The target is a Rieske 2Fe-2S domain-containing protein from Betaproteobacteria.

Target sequence: MPWKKVCSLNDLEKDQIAEFDVQGVLVAVVRGENQPVVIPPMCPHLEEPLCEGVCDGRTLTCHKHLWQWDLETGNPMGLAQKPLKRYDSKVEGDTLFALIDQEILYDYE

Starting nanobody, numbered sequentially along the chain: QVQLQESGGGLVQAGGSLRLSCAASGTNFIINVMGWYRQAPGKEREFVAAIYSGGSTAYADSVKGRFTISRDNAKNTVYLQMNSLKPEDTAVYYCAVQLYDPRYEPYELYWGQGTQVTVSS

Predicted complex (target, then binder):
Amino acid sequence: MPWKKVCSLNDLEKDQIAEFDVQGVLVAVVRGENQPVVIPPMCPHLEEPLCEGVCDGRTLTCHKHLWQWDLETGNPMGLAQKPLKRYDSKVEGDTLFALIDQEILYDYE
Amino acid sequence: QVQLQESGGGLVQAGGSLRLSCAASGTNFIINVMGWYRQAPGKEREFVAAIYSGGSTAYADSVKGRFTISRDNAKNTVYLQMNSLKPEDTAVYYCAVQLYDPRYEPYELYWGQGTQVTVSS
Repeated sequence: MPWKKVCSLNDLEKDQIAEFDVQGVLVAVVRGENQPVVIPPMCPHLEEPLCEGVCDGRTLTCHKHLWQWDLETGNPMGLAQKPLKRYDSKVEGDTLFALIDQEILYDYE
Repeated sequence: QVQLQESGGGLVQAGGSLRLSCAASGTNFIINVMGWYRQAPGKEREFVAAIYSGGSTAYADSVKGRFTISRDNAKNTVYLQMNSLKPEDTAVYYCAVQLYDPRYEPYELYWGQGTQVTVSS
């Protein structure tokens, strides 16, 4: 499965959460204090866009019910009861790539 | 059964400071997260800041560096110190909490009545 271009790092600021369409798959990119993380765009809890949340370096917080995750591991923090799923990603030059085999979805039931 | 009372709002000039307080009252509950949201006229309620029982915090980008949230667990009280206030901070500020209590829906936020903050130029 080939790596797909997601965005240029020049298009992201620290702690920014932005959405990108990668060949028909919508993803969110979170640029924290470390390498950017590529994730499904919706909160693991409910279909709420994570781009409306906040990042503070290492922690992603959904704005709706305040669930939190460690960005580097996906481990739940605070109130969160489900892990944050992530796409494998890498940076070459100033371009961010993700390994997207199929869209990652959450089960909300 | 949980009741939230905000206080500390008012009128302040741009560049000034205010400190909001919110006390949670009731019995037999544990507060996991306390937070602040705000709503300006004609806009949706937006997240401002939260503090979790373990001490971690989260802030909206628009308030980072200017607002500080803290809590006093013994008093079940959350504070929002608002510095360098701008006219765009004008809103009704609402306290919100999430509880560990079998009488309440898990993960739901419970809201106070709100306190008005007005920042004049």

All structures and binding changes here are computational predictions, not measurements.

## Candidate 1: position 58

Once A to V at position 58 is adopted, the binder is predicted to bind more tightly. This CDR2 alanine rests against target T61, while valine reaches target V54 too, probably burying more nonpolar surface. Elsewhere, binder K64 loses a hydrogen bond, and binder L109 shifts from target L66 to H65. This candidate becomes the parent, on which further mutations are made.

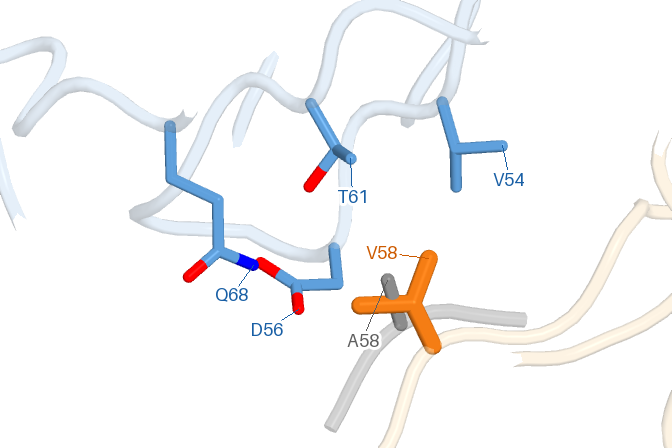
A to V at position 58 beside target V54 and T61, with the old side chain gray, the new one orange and target residues blue. Dashes in these pictures mark polar contacts in a single prediction; the text follows the consensus of the predictions, so the two can differ.

## Candidate 2: position 98

With Q to G at position 98, the modelled binder holds the target about as firmly. The CDR3 glutamine hydrogen-bonds to the backbone of target H65 and lies against L79, which glycine only grazes. New contacts, from binder V33 to target L79 and binder L109 to target L66, may compensate. The parent stays.

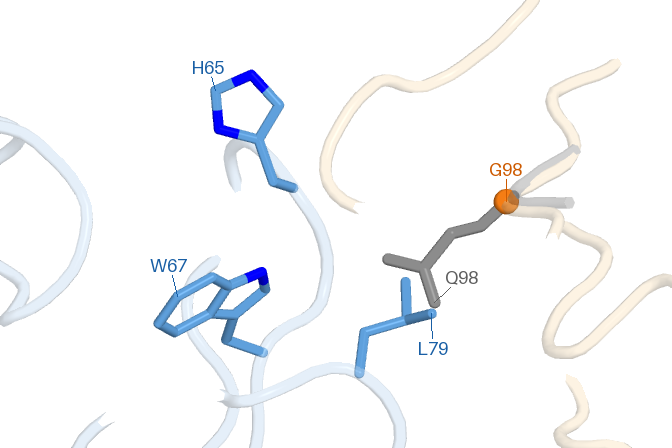
Q to G at position 98, with target H65, W67 and L79.

## Candidate 3: positions 50, 107 and 109

According to the prediction, A to V at position 50, Y to N at 107 and L to F at 109 make the binder far worse at holding the target. In the parent, A50 in CDR2 meets target L66, while in CDR3, Y107 meets target W67 and Q81 and L109 meets target H65. The candidate cannot be placed reliably, so the cause is unresolved, and it is dropped.

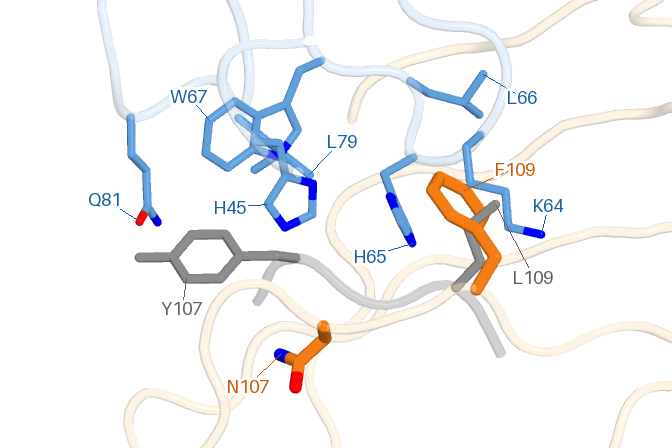
Y to N at position 107 and L to F at 109, with target H65, W67 and Q81.

## Candidate 4: positions 33, 52 and 107

Given V to I at position 33, Y to F at 52 and Y to M at 107, predicted affinity falls sharply. The parent's V33, in CDR1, touches target L66, and its Y52, in CDR2, hydrogen-bonds to target Q68 and the L66 backbone. Phenylalanine lacks the hydroxyl for such bonds, but with simultaneous mutations and no trustworthy structure, that is only one possible cause. The parent stays.

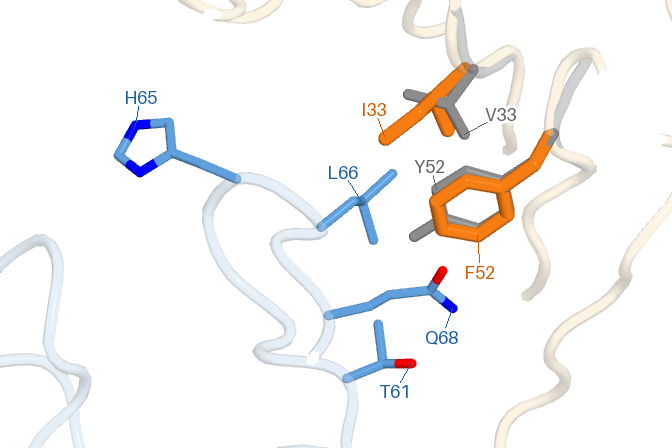
Y to F at position 52 and V to I at 33, overlaid on the parent's pose near target L66 and Q68.

## Candidate 5: positions 32, 54 and 98

Once N to V at position 32, G to D at 54 and Q to G at 98 are introduced, the binder is expected to bind more tightly. In CDR1, N32 touches target L79, whereas the nonpolar valine also covers G78. Binder position 54 has no lasting contact before or after. G98 gives up the glutamine's hydrogen bond, while framework Y37 gains one to the backbone of target K64 and packs against L66.

The glycine was neutral alone, which makes V32 a plausible contributor, though its effect is not isolated. All three mutations enter the parent.

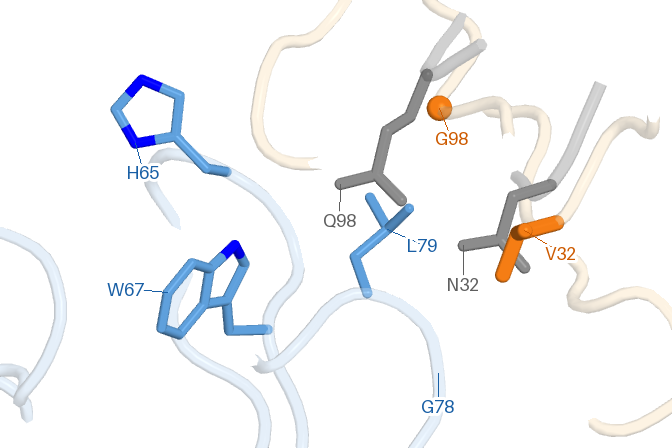
N to V at position 32 and Q to G at 98, with target H65, G78 and L79.

## Candidate 6: position 106

With P to V at position 106, the binder's computed grip is about the same. This CDR3 proline only skims target L79, and valine finds no consistent partner, suggesting a peripheral position. Other contacts rearrange without a net benefit, and the proline is retained.

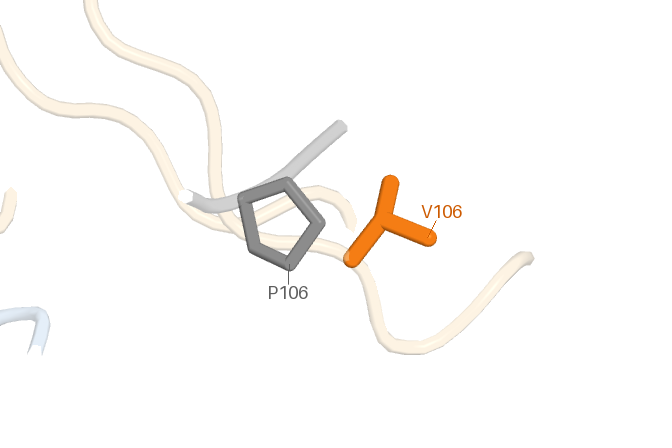
P to V at position 106, with no target residue near enough to draw.

## Candidate 7: position 100

According to the prediction, Y to L at position 100 makes the binder no better or worse at holding the target. Neither side chain engages the target steadily from this CDR3 site, which may explain the indifference. Framework F47 loses contact with target H63 at no evident cost. The parent is unchanged.

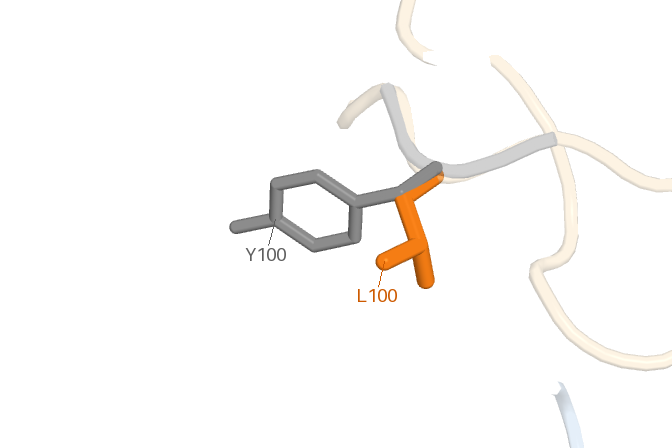
Y to L at position 100, with no target residue within drawing range.

## Candidate 8: positions 52, 58 and 109

In the event of Y to N at position 52, V to I at 58 and L to R at 109, affinity is expected to drop steeply. No dependable complex emerges, so explanations are tentative. Asparagine may be too short to reach the backbone of target L66 as tyrosine does, and arginine brings a charge where leucine lay against target H65 and L66. None of these mutations is kept.

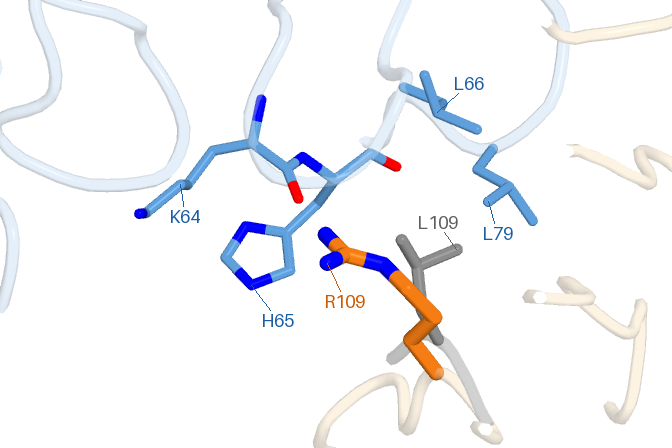
L to R at position 109, overlaid on the parent's pose near target K64, H65 and L66.

## Candidate 9: position 107

Once Y to M at position 107 is made, the modelled binder binds much as before. Tyrosine's packing against target W67 and Q81 gives way to a hydrogen bond from the methionine's backbone to target H45. The aromatic ring thus seems dispensable, hinting that this mutation alone does not explain candidate 4. The parent keeps tyrosine.

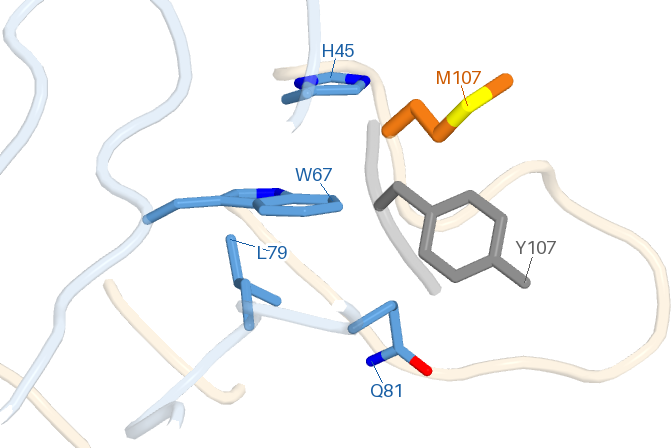
Y to M at position 107, with target H45, W67 and Q81.

## Candidate 10: positions 59, 99 and 100

With Y to F at position 59, L to M at 99 and Y to L at 100, the binder is predicted to hold the target more firmly. Before and after, position 59 only brushes target V54, and position 99 target L79. Binder L100, however, now settles against L79, a hydrophobic pairing the tyrosine lacked.

The same leucine made no such contact and brought no gain in candidate 7, so the accompanying mutations may help position it. The three are carried forward together as the new parent.

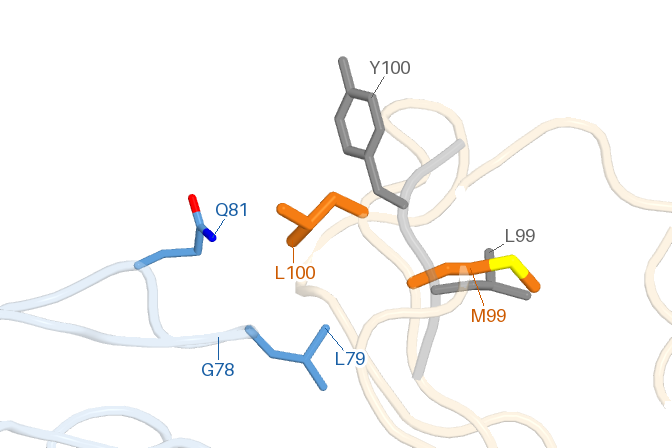
Y to L at position 100 and L to M at 99, with target G78, L79 and Q81.

## Candidate 11: position 52

According to the prediction, Y to V at position 52 makes the binder worse at holding the target. Tyrosine lies against target Q68 and hydrogen-bonds to the L66 backbone. Valine hardly reaches Q68, and its side chain cannot form that bond, so both length and a polar tip probably matter. Tyrosine stays.

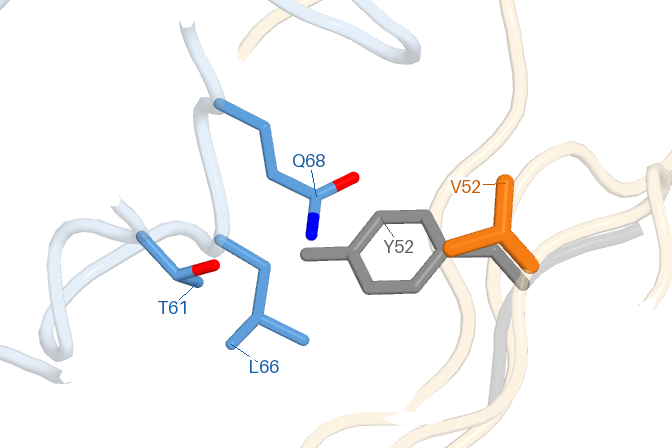
Y to V at position 52, with target T61, L66 and Q68.

## Candidate 12: position 109

In the event of L to Q at position 109, affinity is expected to decrease. Leucine contacts target H65 and L66, while glutamine keeps only H65, and binder Y37 also loses touch with L66. A polar amide is likely a poor neighbor for this hydrophobic spot. The parent keeps leucine.

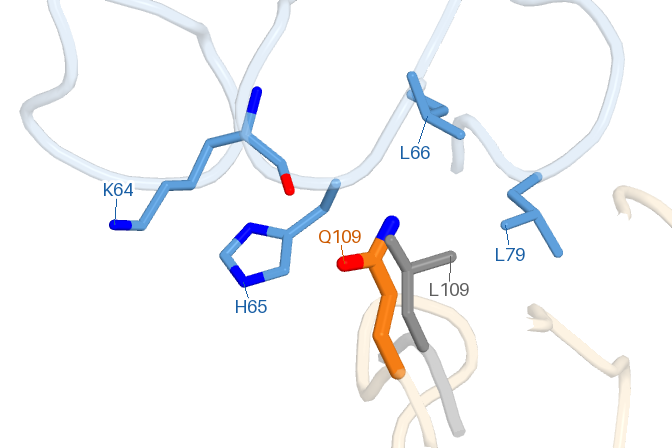
L to Q at position 109, with target H65 and L66.

## Candidate 13: positions 98, 100 and 107

Once G to V at position 98, L to E at 100 and Y to W at 107 are introduced, the binder is predicted to bind more loosely. V98 reaches target L79, and W107 spreads over target H45, H65 and W67. However, the charged E100 leaves L79, binder V32 loses target G78, and binder Y37 and L109 lose target L66. These losses seem to outweigh the new packing, and the candidate is set aside.

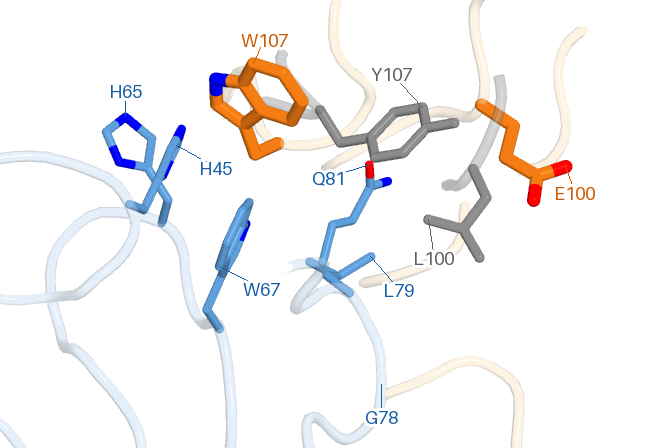
Y to W at position 107 and L to E at 100, with target H45, H65, W67 and L79.

## Candidate 14: positions 52, 106 and 109

With Y to H at position 52, P to Q at 106 and L to I at 109, the modelled binder holds the target far less firmly. Its placement is too uncertain to read contacts from. The parent's P106 only grazes target H45, so disturbing Y52 and L109, which both engage target L66, is the likelier cause. The parent stands.

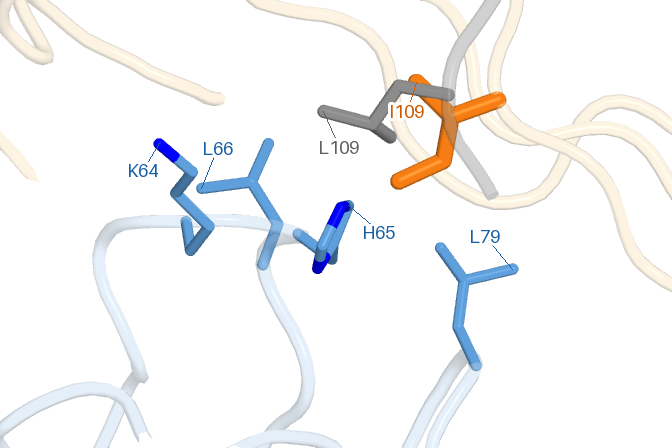
L to I at position 109, overlaid on the parent's pose near target H65 and L66.

## Candidate 15: position 108

According to the prediction, E to D at position 108 leaves the binder about as good at holding the target. The CDR3 glutamate scarcely meets target H65, while the shorter aspartate hydrogen-bonds to it. That bond may merely replace bonds to water, yielding little overall. The mutation is not kept.

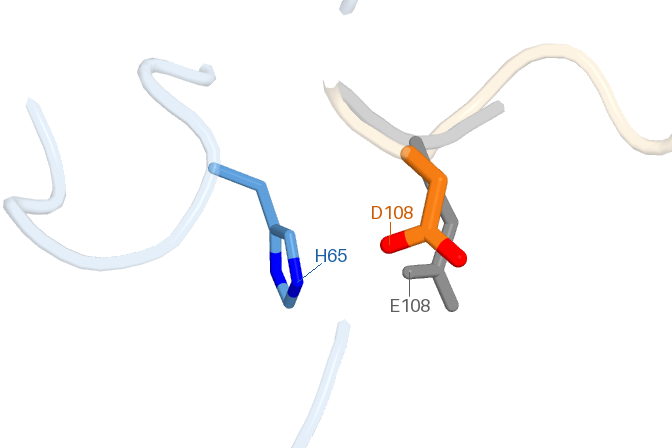
E to D at position 108, with target H65.

## Candidate 16: positions 52, 98 and 109

Given Y to L at position 52, G to L at 98 and L to I at 109, computed affinity decreases greatly. No reliable binding geometry is found. Leucine at 52 cannot reproduce tyrosine's hydrogen bond to target L66, and added bulk at 98 might crowd target L79, but the individual effects cannot be separated. The parent remains.

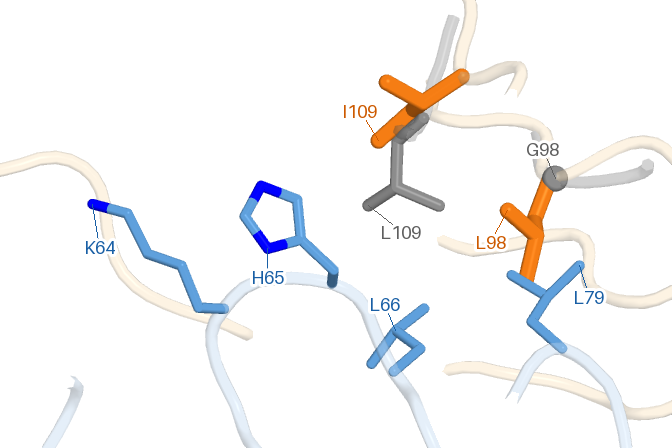
L to I at position 109 and G to L at 98, overlaid on the parent's pose near target H65, L66 and L79.

## Candidate 17: positions 98, 108 and 109

Once G to Q at position 98, E to I at 108 and L to V at 109 are made, the binder is predicted to bind far more loosely. The new contacts cannot be established. Earlier parents tolerated Q98, and E108 makes only glancing contact, so one suspect is valine's shorter reach toward target H65 and L66. The candidate is discarded.

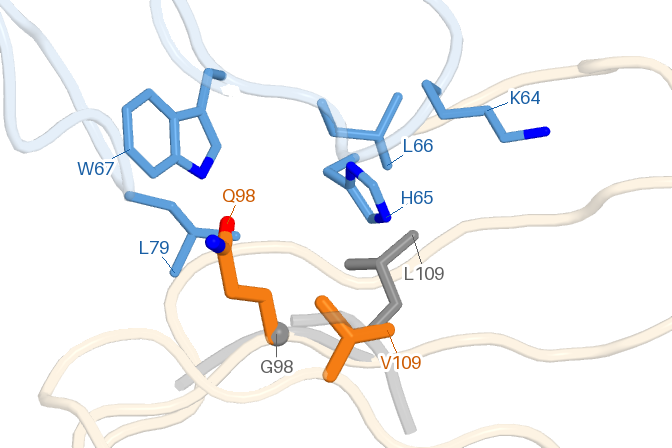
L to V at position 109 and G to Q at 98, overlaid on the parent's pose near target H65, L66 and L79.

## Candidate 18: position 33

With V to I at position 33, the binder is expected to hold the target less firmly. Both side chains sit against target L66 and L79, so the contacts do not explain the loss. The space may be too snug for an extra carbon. Valine stays.

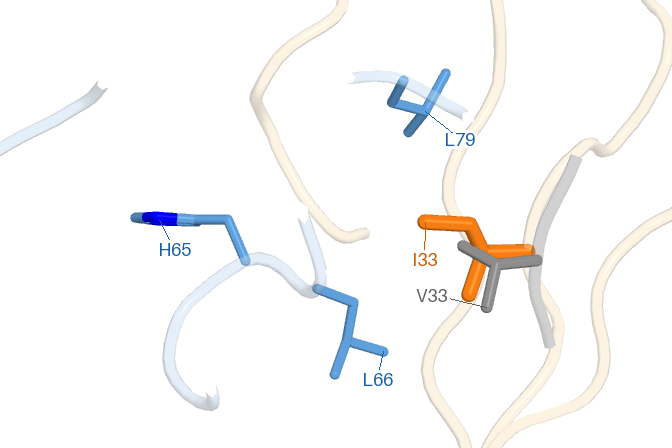
V to I at position 33, with target H65, L66 and L79.

## The resulting design

Candidate 10 is the best overall, with a confidently modelled interface and far better predicted binding than the starting nanobody. It carries N to V at position 32, G to D at 54, A to V at 58, Y to F at 59, Q to G at 98, L to M at 99 and Y to L at 100.

Final sequence: QVQLQESGGGLVQAGGSLRLSCAASGTNFIIVVMGWYRQAPGKEREFVAAIYSDGSTVFADSVKGRFTISRDNAKNTVYLQMNSLKPEDTAVYYCAVGMLDPRYEPYELYWGQGTQVTVSS

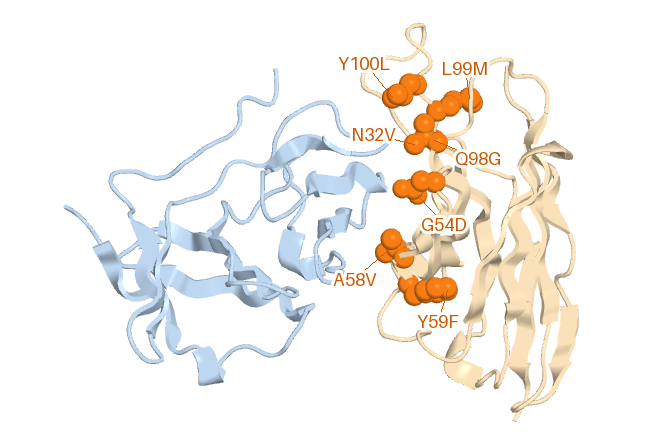
The whole final complex, with the target pale blue, the binder pale orange and side chains that differ from the start as orange spheres.

The predictions favor a binder that covers target L66 and L79 with closely fitted hydrophobic side chains. Binder V33 touches both, Y37, F47 and L109 gather around L66, and V32 and L100 meet L79, although those last two are supported only in combination with other mutations. Valine at 58 extends the packing across target V54 and T61. Tyrosines at 37 and 52 supply hydrogen bonds to the target backbone at H63, K64 and L66.

The predictions disfavor enlarging V33 to isoleucine, shortening Y52 to valine and replacing L109 with polar glutamine. Every large predicted loss includes a mutation at 52 or 109, so both are best preserved. Positions 106, 107 and 108 tolerate the single mutations tested, but offer no predicted gain from them.